# Editing a nanobody against an HxlR family regulator

The binder covered a mostly helical surface of an HxlR family transcriptional regulator from Streptomyces. There, a patch of aromatic and aliphatic side chains lay between an arginine-bearing stretch and a helix with polar and charged residues. Every structure and effect described here was computed by modelling the complex, and none was measured.

Target sequence: MTRERAQDPNVCGVTAAIAVIDGKWKTVLLWVLESGPHRPAELRRRLPGLSEKVLTQALREMETDGLVHREVHDVLPLKTVYSLTDFGRELSEALAPLSDWGHRRLEKMAAP

Starting nanobody, 112 residues: EVQLVESGGGLVQAGGSLRLSCVASGIDYIFLSMAWYRQPPGNERDWVATIGLWSTSYADSVKGRFTVSRDNAKNTLYLQMNSLEPEDTATYYCWDYFLKIWGQGTLVTVSS

The predicted pose of the binder on its target:
């Protein structure tokens, strides 16, 4: 989604950060990629419910937002791998306190 | 079809240590947000610890004594329990927040 302009009246840093982690999979992908580069097929295999279409769109958006880097791995048939940029790592680190708050909320709402 | 199976329970003397494991069967699956709960004899199931993507949290009664961790290469969630007290006696269950399933439980008995 590239329709943004400088006309957004909300200049809050939190709003800007939330805009790049929208949807249900981008935070999961940030977390998985902390451990190193992954191929899209590997991500789909190990994350139930993540379709190829959703993954491709999420990774493209994350690349556009500067969070991941796409690299061609030439040891085997040409394969795409994704890894975090330094900027993506900074965002990932910033999410830890928010994750802690969210889990405390989940415990207050108690799953069965 | 995915089942969570706890293991590592048993009889241990007060002050001792025990490590519980929870494995997923059925698919090659990355644990995301997971929790440990325990049910003391004759009581309700109580929250013990949560491991999210970036953070962990613990019930006050176990802080400093229990550590939750995971090893996604082995599809295994762990609960390391140190300095065990008789009040820790319970059946321990793992819970998967994403799949919304419980394990079958493993009994821990801490004797004086």
């Amino acid at each position: 989604m590239t329709r943004e302009r400088a006309q957004d009246p909300n200049v809050c840093g939190v709003t800007a950060a939330i805009a790049v982690i929208d949807g249900k999979w981008k935070t999961v992908l940030l977390w998985v990629l902390e451990s190193g580069p992954h191929r899209p097929a590997e991500l789909r295999r190990r994350l139930p419910g993540l379709s190829e279409k959703v993954l491709t769109q999420a990774l493209r958006e994350m690349e556009t937002d500067g969070l991941v880097h796409r690299e061609v791995h030439d040891v085997l048939p040409l394969k795409t791998v994704y890894s975090l940029t330094d900027f993506g790592r900074e965002l990932s680190e910033a999410l830890a306190p928010l994750s802690d708050w969210g889990h405390r909320r989940l415990e207050k709402m108690a799953a069965p | 079809e995915v089942q969570l199976v706890e293991s590592g329970g048993g009889l241990v003397q007060a002050g001792g240590s025990l490590r519980l494991s929870c494995v997923a069967s059925g698919i090659d699956y990355i644990f995301l947000s997971m929790a440990w709960y325990r049910q003391p004899p004759g009581n309700e199931r109580d929250w013990v610890a949560t491991i999210g993507l970036w953070s962990t949290s613990y019930a006050d009664s176990v802080k400093g004594r229990f550590t939750v961790s995971r090893d996604n290469a082995k599809n295994t969630l762990y609960l390391q329990m140190n300095s065990l007290e008789p009040e820790d006696t319970a059946t321990y269950y793992c819970w998967d927040y994403f799949l919304k399933i419980w394990g079958q439980g493993t009994l821990v008995t801490v004797s004086s």

Residues are numbered sequentially along each chain, without an antibody numbering scheme. At the start, the nanobody's CDR1 lay against target R45, R46, L47 and P48, CDR2 reached from target W31 to D100, and CDR3 touched target W25 and P112. Each step was compared with the current lead, the best design up to that point.

## Step 1: Y29A and I30T

In CDR1, Y29 rested on target P48. I30 packed against target W31, V32, R46 and L47, and its backbone hydrogen-bonded to that of R46.

The pair brought a large predicted loss and was discarded. No reliable pose emerged, so new contacts could not be read. Both edits removed nonpolar surface, a plausible cause, but their shares could not be separated.

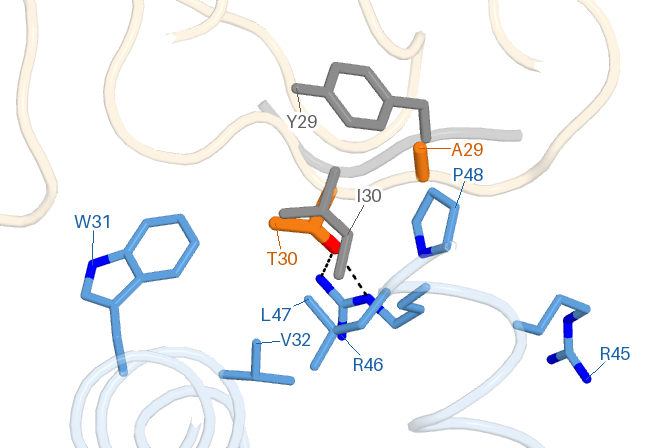
I30T and Y29A near target W31, V32 and R45 to P48, with old side chains in gray, new ones in orange and target residues in blue. In every panel, a dashed line is a polar contact in that particular model; the text goes by what most predictions agree on, which may be fewer bonds.

## Step 2: I30F and S33T

I30 sat against target W31, V32, R46 and L47, while S33, also in CDR1, only grazed target H103.

This variant was predicted to bind more tightly and became the current lead. F30 packed on V32, R46 and L47 and kept the backbone hydrogen bond. T33 made no steady contact, and binder S55 gained a hydrogen bond to target D100. The larger ring may have filled the nonpolar patch better, though T33 could also have contributed indirectly.

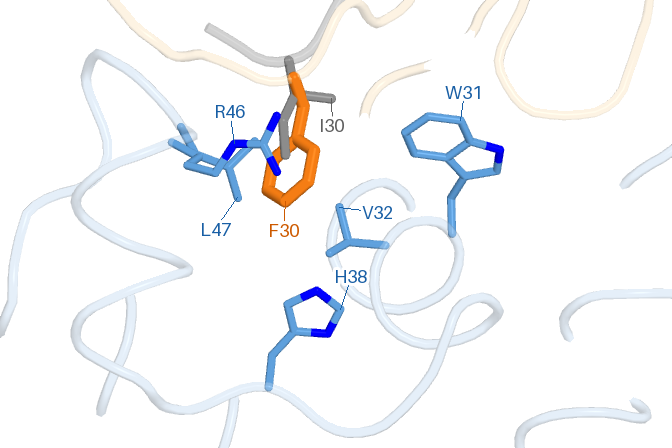
I30F beside target W31, V32, H38, R46 and L47.

## Step 3: Y29F and T50G

Y29 now packed on target R46 and P48, and T50 in CDR2 lay against target H103.

The predicted effect was strongly negative, and neither edit was kept. F29 retained only P48, and G50 hardly reached H103. The backbone of binder I51 gained a hydrogen bond to H103, but bonds from binder S55 to target D100 and binder N75 to target R46 disappeared. Lost packing at either site, or glycine's flexibility, could have been responsible.

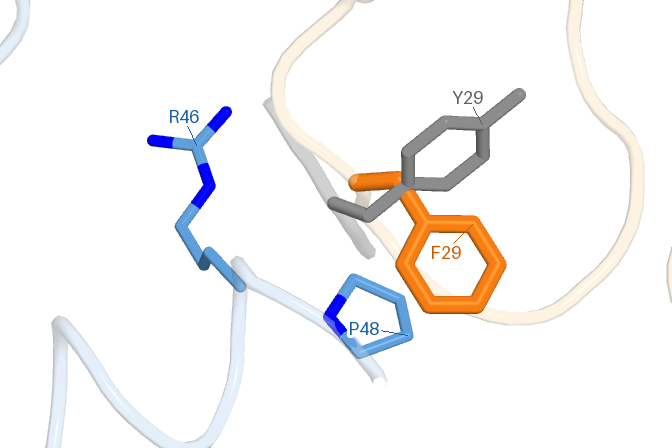
Y29F beside target R46 and P48.

## Step 4: S57T

S57 in CDR2 made only glancing contact with target H103.

The edit was predicted to be neutral, so the current lead stayed. T57 brushed target D100, H103, R104 and E107, apparently too lightly for its extra methyl group to matter.

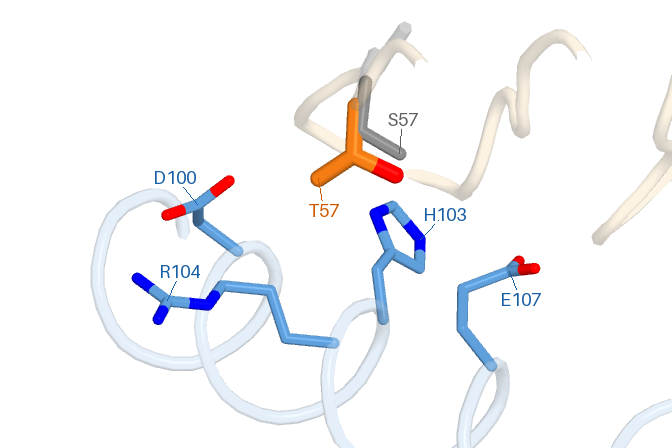
S57T near target D100, H103, R104 and E107.

## Step 5: F31L and W54F

F31 in CDR1 skimmed target W31. W54 in CDR2 packed against target T27, W31, E34, S92, L95, A96 and S99, with hydrogen bonds to E34 and S92.

Together the edits gave a predicted gain, and both entered the current lead. L31 remained peripheral. F54 gave up the hydrogen bonds and packed on T27, L30, W31, S92 and L95, with target L30 a new partner. Binder S55 lost its bond to target D100 but packed on A96, while binder S57 and Y37 gained hydrogen bonds to target D100 and E107, respectively. The smaller ring may have seated CDR2 better, although neither edit was tested alone.

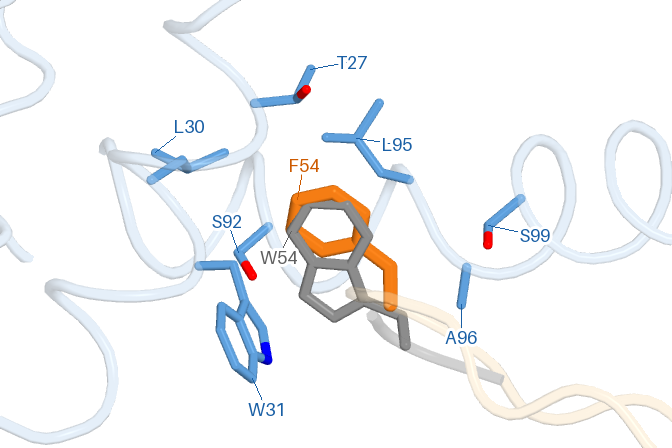
W54F among target T27, L30, W31, S92, L95, A96 and S99.

## Step 6: G52H and S55D

In CDR2, G52 lay just within reach of target H103. S55 packed on target A96 and D100 and hydrogen-bonded to S99 and the D100 backbone.

The variant was predicted to bind far more weakly and was dropped. H52 found no steady partner, and D55 kept only the S99 bond. Despite new contacts elsewhere, binder Y37 and W47 lost target E107, and binder T50 lost H103. Aspartate may have been repelled by D100, or histidine may have distorted the loop.

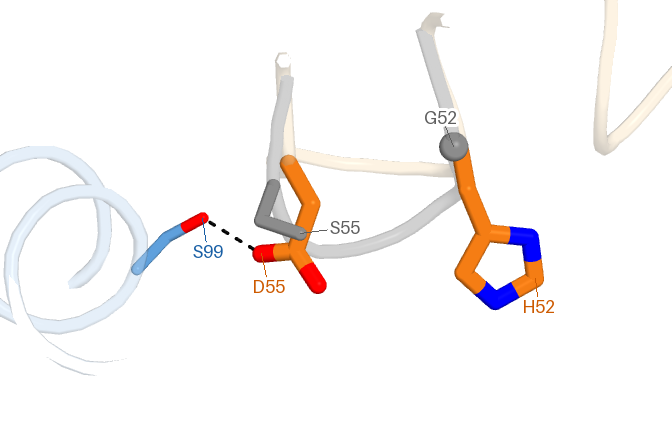
S55D and G52H with target S99, the earlier binder superimposed on the new pose.

## Step 7: S57T

The edit from step 4 recurred in a changed setting: S57 now hydrogen-bonded to target D100 and H103 and packed on H103.

This time it was predicted to be beneficial, and T57 joined the current lead. The contacts were unchanged and did not explain the gain, though threonine's branching may have steadied a hydroxyl that was already engaged. An edit's predicted value can thus depend on the rest of the design.

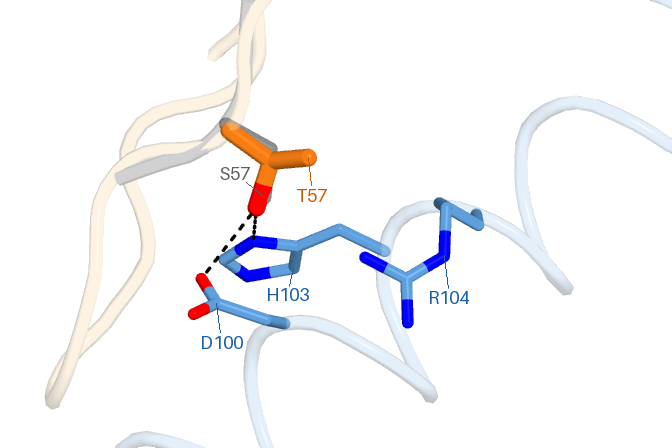
S57T beside target D100, H103 and R104.

## Step 8: F54H

F54 occupied the pocket formed by target T27, L30, W31, S92 and L95.

A large predicted loss followed, and F54 stayed. The variant could not be placed on the target with confidence. The pocket had accommodated tryptophan and phenylalanine, so histidine was probably too small and polar for it.

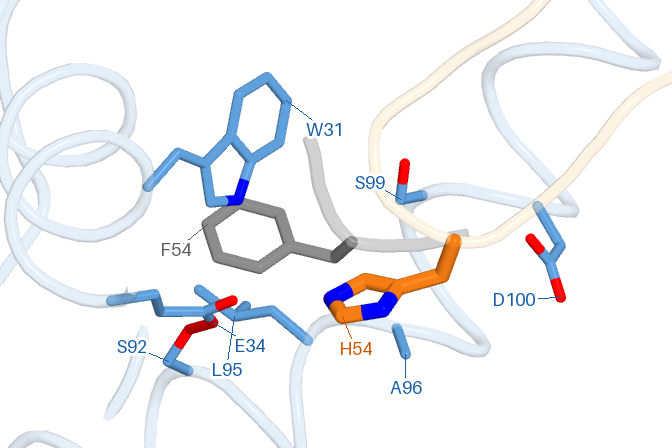
F54H with target W31, E34, S92, L95, A96, S99 and D100.

## Step 9: F30I and T33S

These edits reversed step 2. In the current lead, F30 packed on target W31, V32, R46 and L47, and T33 grazed target H103.

The reversal was predicted to be strongly deleterious and was rejected. I30 kept the backbone bond to R46 but lost V32, and S33 had no steady contact. Although some packing appeared elsewhere, binder F54, S55 and T57 lost contacts with target L30, A96 and D100, respectively. This suggested that the CDR1 pair also helped position CDR2.

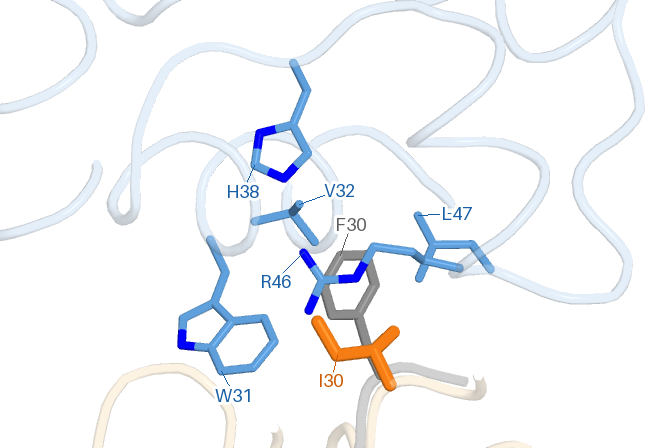
F30I beside target W31, V32, H38, R46 and L47.

## Step 10: Y97H

Y97 in CDR3 packed against target L106.

The predicted effect was negative, so tyrosine was retained. H97 scarcely touched L106, probably because its smaller, more polar ring covered the leucine poorly.

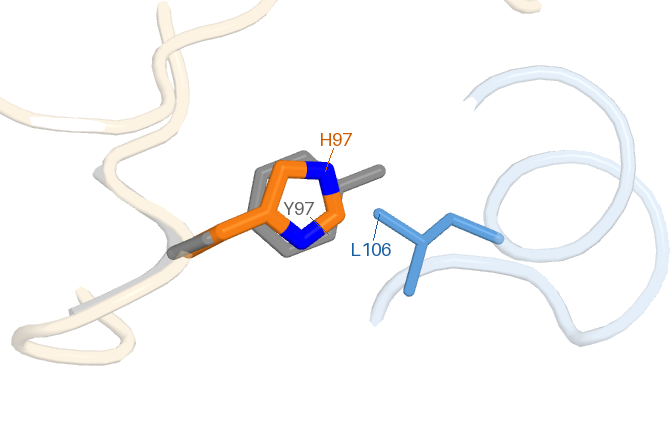
Y97H beside target L106.

## Step 11: L31M and F54D

L31 was in marginal contact with target W31, while F54 sat in the pocket lined by target L30, W31 and L95.

Binding was predicted to be much weaker, and the current lead stood. No dependable pose was found. Placing a charge among nonpolar side chains was the likelier cause, consistent with step 8, but L31M could not be cleared.

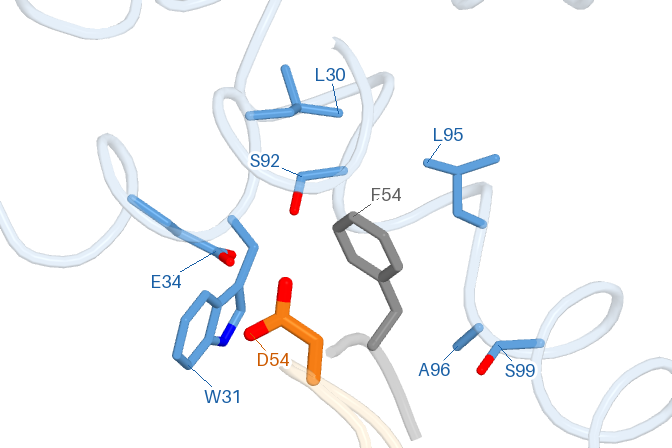
F54D near target L30, W31, E34, S92, L95, A96 and S99, the variant superimposed on the earlier design's pose.

## Step 12: L31N and T50P

L31 lay at the edge of target W31, and T50 packed on target H103.

This pair produced a large predicted loss and was set aside. The binder's position was too uncertain to assign contacts. Proline lacks a backbone NH and may have disrupted the strand leading into the CDR2 turn, though the polar N31 may also have mattered.

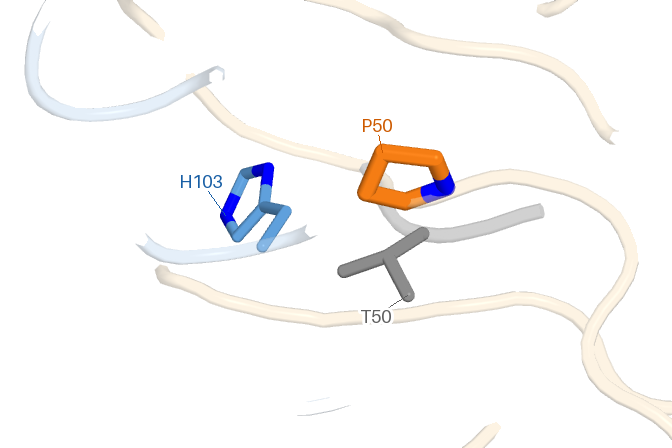
T50P beside target H103.

## Step 13: F30H and L32Y

F30 covered target W31, V32, R46 and L47. Nearby in CDR1, L32 packed on target V28, W31 and L47.

The edits were predicted to be highly deleterious and were not kept. H30 hydrogen-bonded to the R46 backbone but lost V32 and L47, and Y32 lost W31. Binder D28 lost its salt bridge to target R46, and binder F98 left target W25 and P48. Added polarity at position 30 or added bulk at 32 may have unseated the loop.

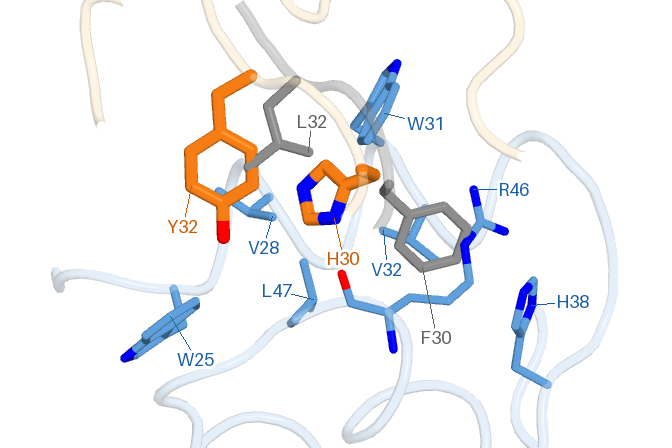
F30H and L32Y among target W25, V28, W31, V32, H38, R46 and L47.

## Step 14: Y97N

Y97 again started from its contact with target L106.

The variant was predicted to bind much more weakly, leaving the current lead unchanged. N97 had no steady contact, and binder F30 slipped off target W31. From tyrosine to histidine to asparagine, the predictions worsened as contact with L106 faded, suggesting a need for a broad ring.

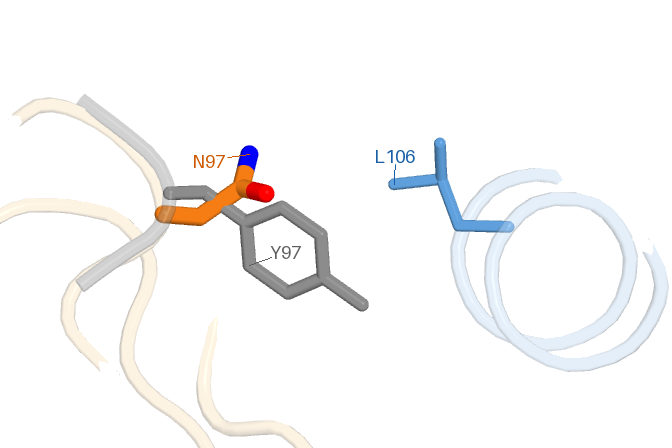
Y97N beside target L106.

## Step 15: T33V

T33 only brushed target H103, and valine offered a similar shape with a methyl in place of the hydroxyl.

The predicted effect was strongly negative, and T33 remained. V33 made no steady contact, while binder F30 lost target W31 and binder D28 gained packing on target R46. These changes hardly explained so large an effect. The hydroxyl may have supported the binder's own loop structure.

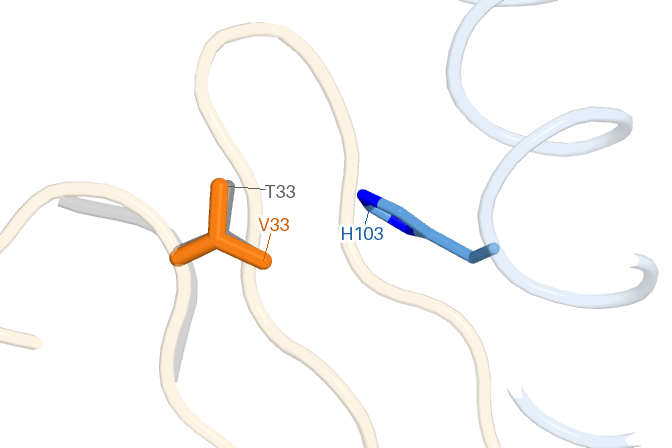
T33V near target H103.

## Step 16: F30I and L53I

F30 lay against target W31, V32, R46 and L47. L53 in CDR2 packed on target V28 and W31, with a hydrogen bond from its backbone to W31.

The result was a large predicted loss, and both edits were discarded. I30 kept only W31 and R46, losing the backbone bond. I53 lost V28 and its hydrogen bond, and binder F54 lost target L30. Isoleucine branches close to the backbone and may have fitted either site poorly.

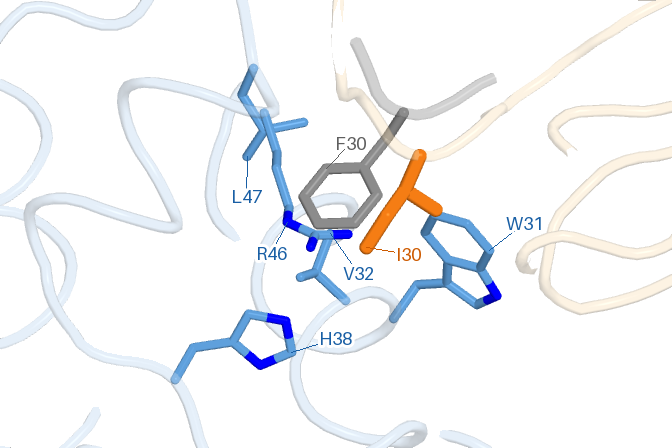
F30I with target W31, V32, H38, R46 and L47.

## The resulting design

The best design was the lead from step 7, carrying I30F, F31L, S33T, W54F and S57T. It was predicted to bind far more tightly than the starting nanobody, with a confidently modelled interface.

Final sequence: EVQLVESGGGLVQAGGSLRLSCVASGIDYFLLTMAWYRQPPGNERDWVATIGLFSTTYADSVKGRFTVSRDNAKNTLYLQMNSLEPEDTATYYCWDYFLKIWGQGTLVTVSS

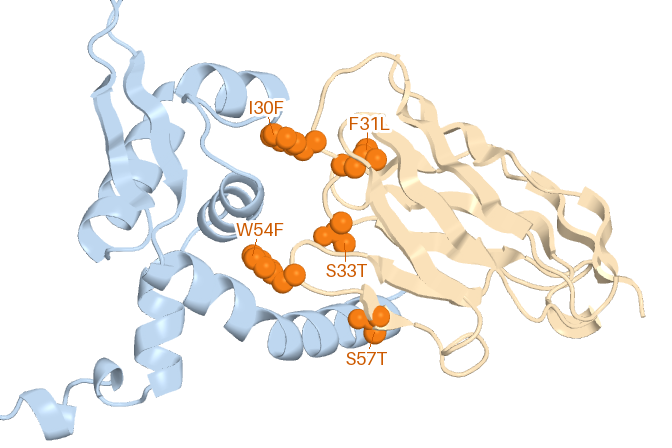
The final complex, with the target in pale blue, the binder in pale orange and side chains that differ from the start as orange spheres.

## What this target wants from a binder

The predictions favored nonpolar packing around target W31. Binder F30 covered target V32 and L47, binder L32 and L53 met target V28, and binder F54 filled the pocket by target L30 and L95. Binder Y97 supplied a broad ring for target L106.

Around this core, the favored design paired binder D28 with target R45 and R46 through salt bridges, and rested binder Y29 on target R46 and P48. Small hydroxyl side chains at binder positions 50, 55 and 57 suited the helix bearing target S99, D100 and H103. Threonine was preferred to valine at binder position 33 despite little direct contact.

The clearest things to avoid, each tested alone, were histidine at binder position 54, smaller polar residues at 97 and valine at 33. Paired edits also argued, less directly, against polar residues at 30, aspartate at 54 or 55, and glycine or proline at 50.